# Replacements in a minibinder against a viral phosphatase

The starting design was a 64-residue minibinder with two helices, modelled against a putative dual specificity phosphatase from Sulfolobales Beppu filamentous virus 3.

Target: MIVRRVDDIVWQSDYEYAIKHGNEYDYVISVAKECKHPRASLWIPQDDNVYIPADRYVTVYNFIKQHDNGKSKFLIHCCAGMSRSVAYSIAYLVLRYGITVSEAKRRMGINYMLHPDIEKSLVM

Starting design: NPIRITMEHLASFAERLQRYLVELERLRAAGGSPEVDEKIRLTRNGIEQAARDYREAARELAAQ

Backbone model:
């Protein structure tokens, strides 16, 4: 079971955590084709190990921005919690704070490269 | 179907491992610099994580 703090209002996790703890969040964002949370507020049926189109990253960022009311809590999850939801969380940090991918990884405690095609997609 | 989903995850993790090995070969051929060395280290960490994911999915399949 994997969960990471992304920023003050966003967390990233695997599916097991999302199923067990998703009700603790105001919004659950599922970014896996095969792992949709029953209460998903937004579902992007993302295939693993592929280049992620920038408009999908922007969609998640805009959803969070639109629903942030100063108290809102968001959970971004995929299946294993090691690839897709990490990528969408990194993209959110880049878009929200104007930081680099490397800095976003540092903030999240990500000490590994994602799939090469996903890494390329993050250099928006 | 839980068995089909688990088999798809095994294939996905195996494909990811293959792509990491290709990337590692490319980085080693690029020669030594601090930036390349860091990418090699991060890629090896990715291999370890994908191997863990593969073993977990394999255990799950065996339990079905």
């Amino acid at each position: 079971m994997i969960v990471r703090r992304v920023d003050d209002i966003v967390w990233q996790s695997d599916y097991e955590y999302a199923i067990k703890h998703g009700n603790e969040y105001d919004y659950v964002i599922s970014v896996a084709k095969e792992c949709k949370h029953p209460r998903a507020s937004l579902w992007i049926p993302q295939d693993d190990n592929v280049y992620i189109p920038a408009d999908r990253y922007v969609t998640v960022y805009n959803f969070i921005k639109q629903h942030d009311n100063g108290k809102s809590k968001f959970l971004i999850h995929c299946c294993a919690g090691m690839s897709r939801s990490v990528a969408y969380s990194i993209a959110y940090l880049v878009l929200r704070y104007g930081i680099t991918v490397s800095e976003a990884k540092r903030r999240m405690g990500i000490n590994y490269m994602l799939h090469p095609d996903i890494e390329k997609s993050l250099v928006m | 179907n839980p068995i089909r989903i688990t088999m798809e995850h095994l294939a996905s993790f195996a494909e990811r491992l293959q792509r990491y090995l290709v990337e590692l070969e490319r980085l080693r051929a690029a020669g030594g610099s601090p930036e390349v060395d860091e990418k090699i280290r991060l890629t090896r960490n990715g291999i370890e994580q994908a191997a863990r994911d593969y073993r977990e999915a394999a255990r799950e399949l065996a339990a079905q």

The binder's first helix lay along target E34, C79, D48, N49 and the stretch from M113 to D117. Its second helix rested on target M82 and N111 to M113.

All structures and outcomes were computed, with no experimental confirmation. Each trial altered the best design so far, called the template. Residues belong to the binder unless marked as the target's.

## Trial 1: R4->E/R19->E/D53->E

In the first helix, R4 had no steady contact, while R19 lay against target H115 and P116 and formed a salt bridge with target D117. D53, in the second helix, grazed target M82.

With these replacements, the binder was predicted to bind more loosely than the template. No reliable pose emerged. Reversing the charge beside target D117 was a plausible cause, though it was not isolated.

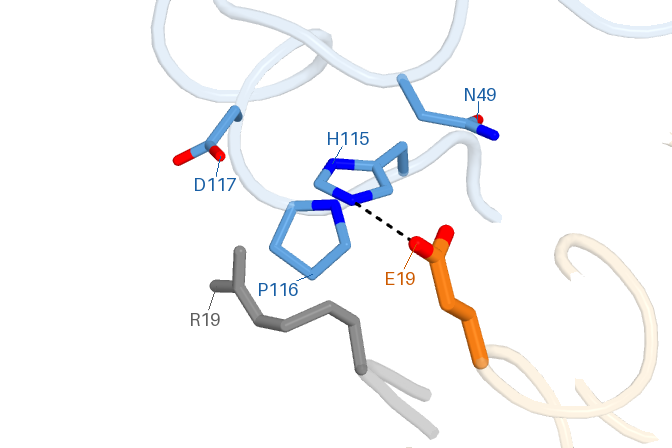
R19->E beside target H115, P116 and D117, with the old side chain gray, the new one orange and target residues blue. Here and below, any dashes link polar atoms that lie close in one sampled model; the description keeps to bonds found in a majority of the models.

## Trial 2: R16->H/R19->D

R16, in the first helix, paired with target D48, hydrogen-bonded to target N49 and touched target H115. R19 paired with target D117.

The predictions suggested that this variant might well bind less tightly than the template. Again the pose was uncertain, perhaps because both arginines facing target carboxylates were gone.

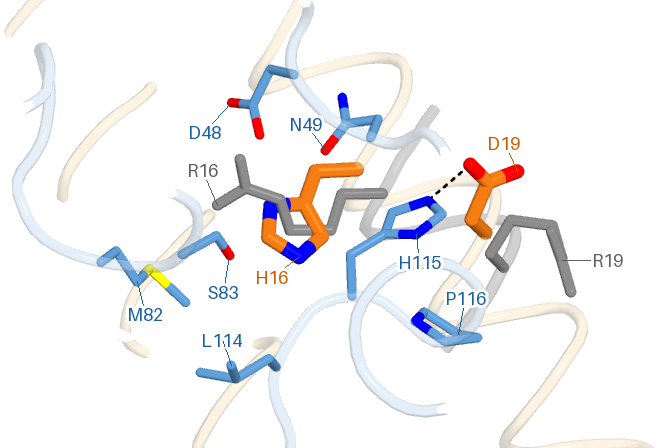
R16->H/R19->D near target D48, N49, H115 and P116.

## Trial 3: H9->K

H9, in the first helix, hydrogen-bonded to target E34 and rested against it and target C79.

The mutant was expected to bind more avidly than the template, and replaced it. K9 kept only the contact with target C79, while E8 came near the like-charged target E34. A positive charge may have suited this acidic neighbourhood, but the contacts did not explain the gain.

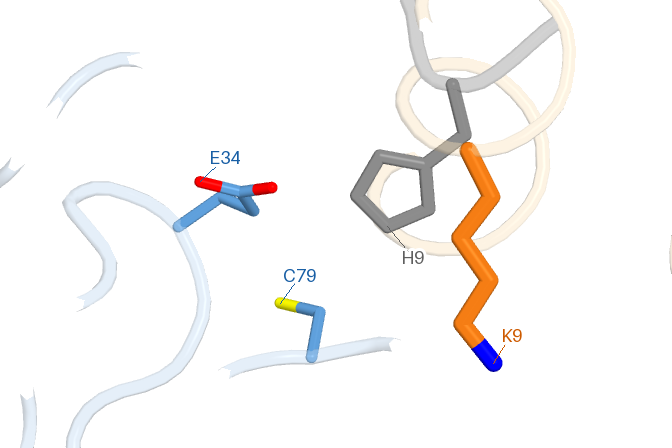
H9->K beside target E34 and C79.

## Trial 4: I5->L/R16->W/E23->N

Along the first helix, I5 brushed target Y15, E34 and C35, R16 engaged target D48, N49 and H115, and E23 touched target P116.

Set against the template, the variant ranked about equally for predicted binding and was not kept. L5 met target Y15, W16 lay on target N49 and H115, and N23 had no steady contact. The pose shifted, bringing P2 onto target Y15 and I19, and I3 onto target E16. This packing may have offset the lost polar bonds.

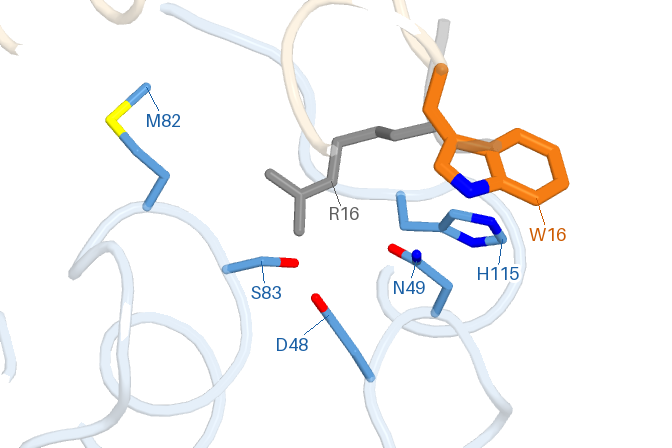
R16->W near target D48, N49 and H115.

## Trial 5: R4->E

R4 had no lasting contact with the target.

Carrying R4->E, the binder was predicted to bind like the template, which stayed. E4 was equally unengaged, suggesting that this replacement had not driven the loss in trial 1.

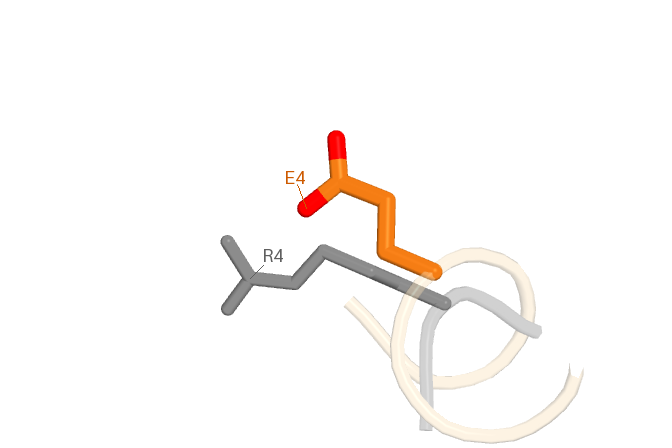
R4->E, with no target residue close enough to draw.

## Trial 6: L17->H/E60->R

Neither L17, in the first helix, nor E60, late in the second, touched the target steadily.

In the model, this variant engaged the target far more strongly and became the template. H17 hydrogen-bonded to the backbone of target M113, something leucine's side chain cannot do. R60 lay against target M1 and E16 and formed a salt bridge with the latter, which glutamate would tend to repel.

The pose shifted, with P2 and I3 settling as in trial 4. Since that earlier shift brought no gain, the new polar bonds probably mattered, though neither replacement was tested alone.

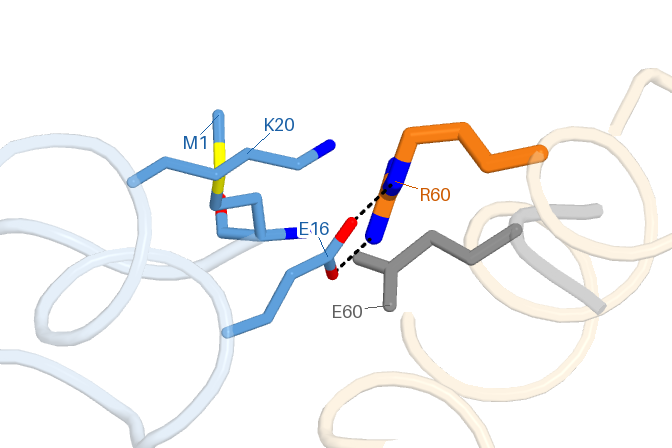
E60->R near target M1, E16 and K20, with the old binder laid onto the new pose.

## Trial 7: F13->R/Y20->V/D53->F

In the first helix, F13 rested on target M82 and Y112, and Y20 on target M113 and P116. D53 touched target I2.

Binding was predicted to be far looser, and the template stood. R13 kept the same neighbours, V20 lost contact, and F53 reached target I2 and M82. The salt bridge from K9 to target D48 disappeared. Placing a charge on a nonpolar patch and shortening position 20 could both have contributed.

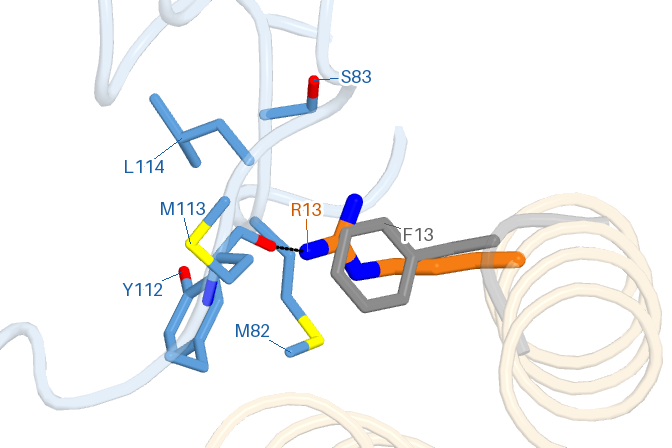
F13->R beside target M82 and Y112.

## Trial 8: S12->R/G31->Q

S12, in the first helix, no longer held the target in this pose, and G31 sat unengaged in the loop.

By prediction, this variant might well bind as tightly as the template, and it was set aside. Neither new side chain found a steady partner, which probably explained the tie.

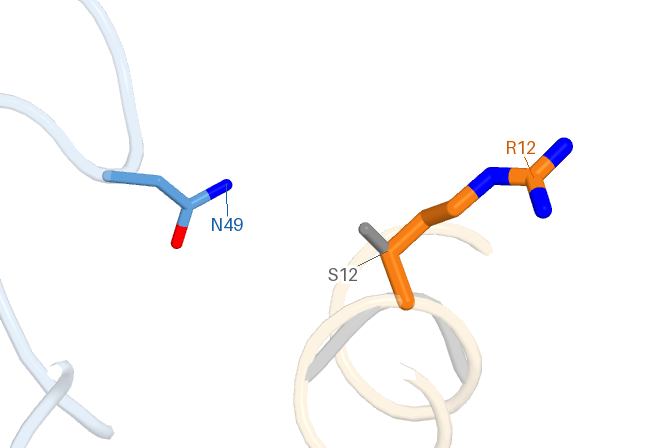
S12->R near target N49.

## Trial 9: K9->R/R60->K

K9 formed salt bridges with target E34 and D48 and touched target C79 and A80, close to the positive target R84. R60 engaged target M1 and E16.

The mutant was expected to bind less avidly, so the template remained. R9 kept lysine's salt bridges and packing. K60 still paired with target E16 but no longer nestled against it or target M1. Both charges were conserved, so side-chain shape probably mattered at one or both sites.

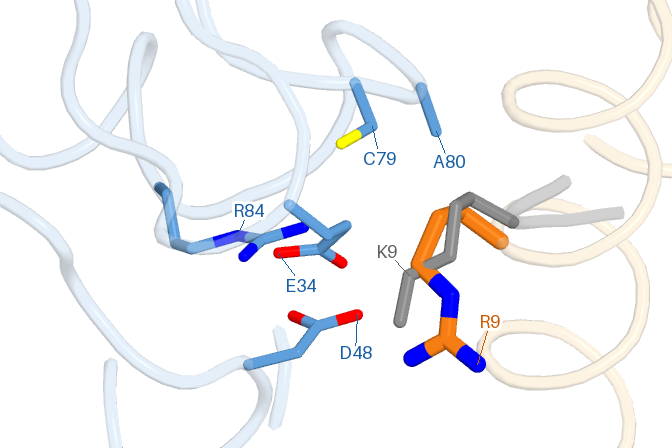
K9->R among target E34, D48, C79, A80 and R84.

## Trial 10: T6->V/L27->E/D53->A

T6, in the first helix, touched target D14 and hydrogen-bonded to the backbone of target E16 and C79. L27, further along, had no steady contact, and D53 touched target I2.

The variant ranked higher for predicted binding and became the template. V6 gave up the hydrogen bonds but fitted against target D14, Y15 and E16. E27 stayed unengaged, A53 only grazed target I2, and Q49 gained a hydrogen bond to target N111. Closer packing at position 6 or removal of the charge at 53 may have helped.

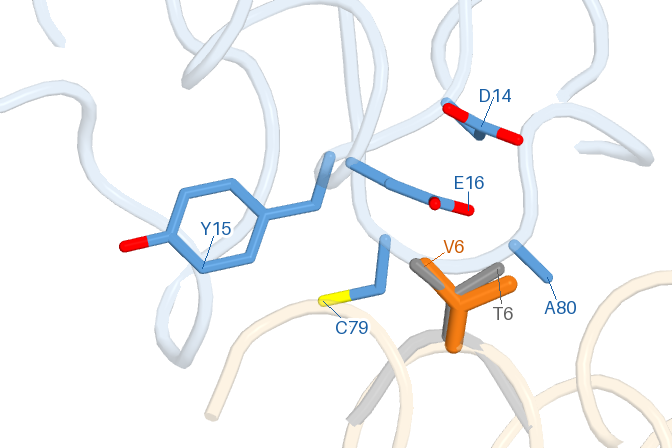
T6->V beside target D14, Y15 and E16.

## Trial 11: I5->M/A50->S

I5 rested on target Y15, and A50, in the second helix, skimmed target M82.

Carrying both replacements, the binder was predicted to bind like the template, which was retained. M5 also reached target E34, and R16 paired with target D117, while S50 remained marginal. The added contacts apparently counted for little.

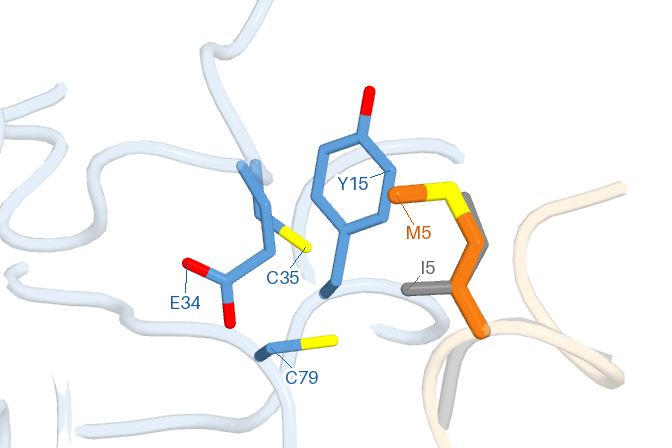
I5->M near target Y15 and E34.

## Trial 12: R44->K/Q49->E

In the second helix, R44 had no steady partner, while Q49 hydrogen-bonded to target N111 and touched target Y112.

The modelled variant engaged the target about as strongly as the template and was not adopted. K44 stayed free. E49 lost the hydrogen bond but lay against target M82 and Y112, possibly an even exchange.

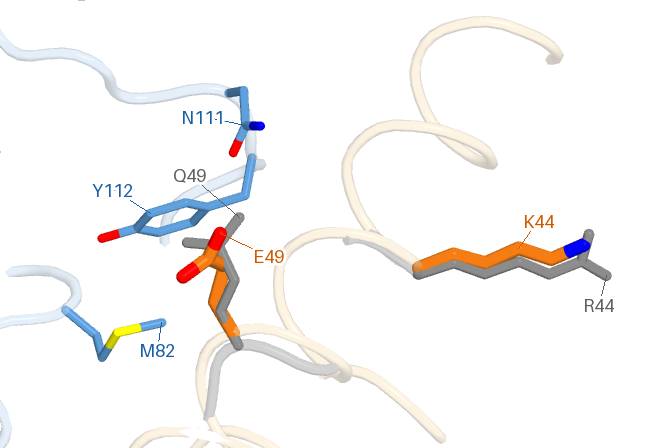
Q49->E/R44->K near target M82, N111 and Y112.

## Trial 13: I5->M

I5 lay against target Y15.

Predicted binding matched that of the template, which stayed. M5 again touched target Y15 and E34, so either nonpolar side chain seemed adequate.

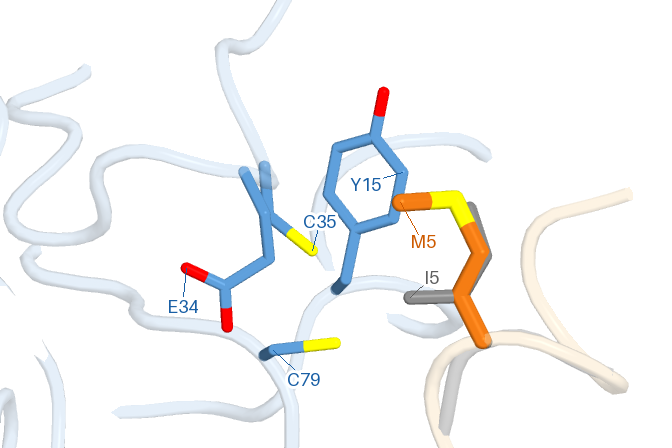
I5->M beside target Y15, E34, C35 and C79.

## Trial 14: K39->V

K39, early in the second helix, made only glancing contact with target M113.

Taken alone, K39->V looked likely in the model to bind as tightly as the template, and was not kept. V39 settled on target M113, a nonpolar match that was perhaps too peripheral to matter.

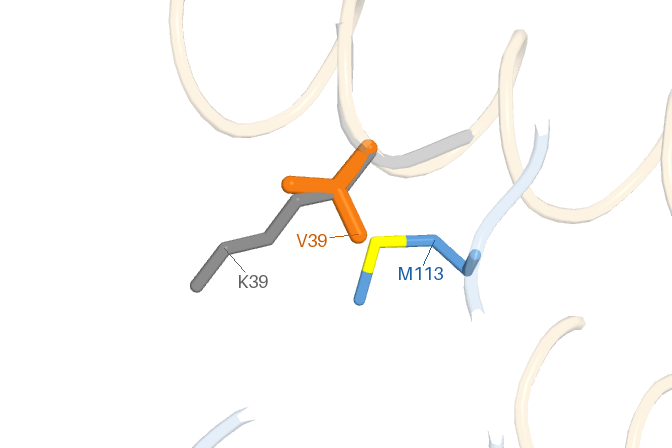
K39->V beside target M113.

## Trial 15: Y20->M/T43->E/A50->M

Y20 rested on target P116. In the second helix, T43 grazed target M113 and A50 grazed target M82.

The mutant was expected to bind much as the template did, and was passed over. M20 kept its partner, while E43 and M50 pressed more fully against theirs. F13 moved from target Y112 toward target D48, A80 and S83, and H17 and L42 lost their hydrogen bonds to the backbone of target M113. Gains and losses may have cancelled.

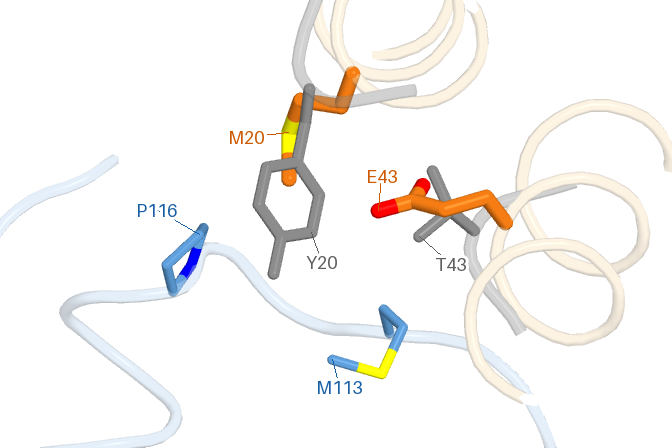
Y20->M/T43->E near target M113 and P116.

## Trial 16: E25->Q/Q49->E

E25, in the first helix, had no steady contact. Q49 engaged target N111 and Y112.

The variant ranked about level with the template for predicted binding and was not adopted. Q25 stayed free. E49 again traded target N111 for target M82 and this time also formed a salt bridge with target R4, without evident benefit.

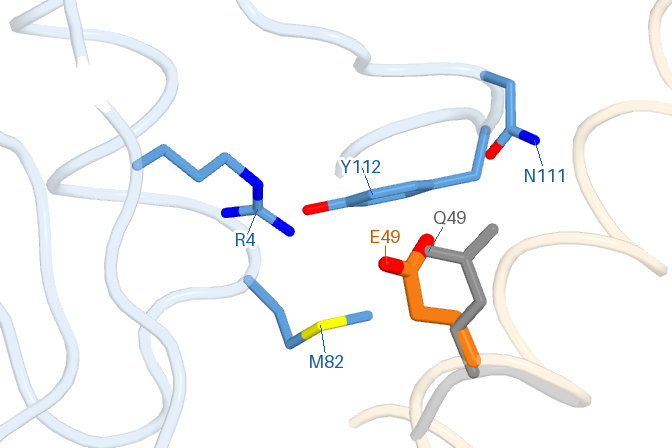
Q49->E near target R4, M82, N111 and Y112.

## The resulting design and the target's preferences

The best design came from trial 10 and carried T6->V/H9->K/L17->H/L27->E/D53->A/E60->R. Its interface was modelled with confidence, and its predicted binding was far better than the starting design's.

Final design: NPIRIVMEKLASFAERHQRYLVELERERAAGGSPEVDEKIRLTRNGIEQAARAYREAARRLAAQ

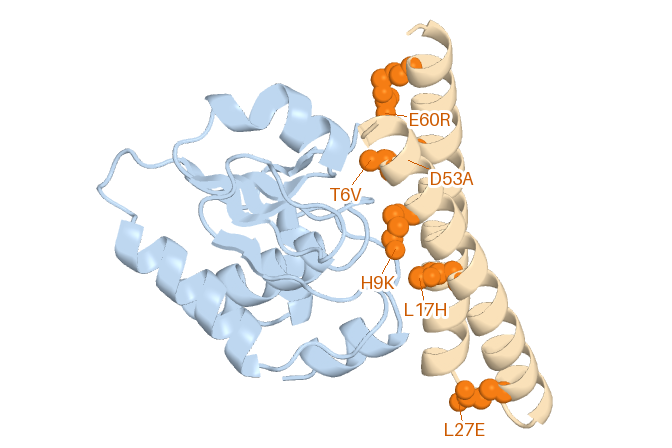
The final complex, with the target pale blue, the binder pale orange and side chains differing from the start as orange spheres.

The predictions favored positive side chains facing the target's acids: lysine at 9 for target E34 and D48, and arginine at 60 for target E16. They also favored histidine at 17, bonded to the backbone of target M113 and L114. Only the lysine's benefit was isolated.

Nonpolar packing supported these bonds. P2, I3, I5 and V6 covered the surface around target Y15, while L10 and F13 lay on target M82. Position 20 reached target P116 with tyrosine or methionine, but not valine. L42 and N45 held target N111 to M113 through packing and hydrogen bonds to the backbone.

The combinations to avoid were those that put an acid at 19 in the starting pose, exchanged lysine and arginine at 9 and 60, or joined arginine at 13 with valine at 20 and phenylalanine at 53. Extra contacts at positions 5, 39, 43, 49 and 50 brought no predicted gain.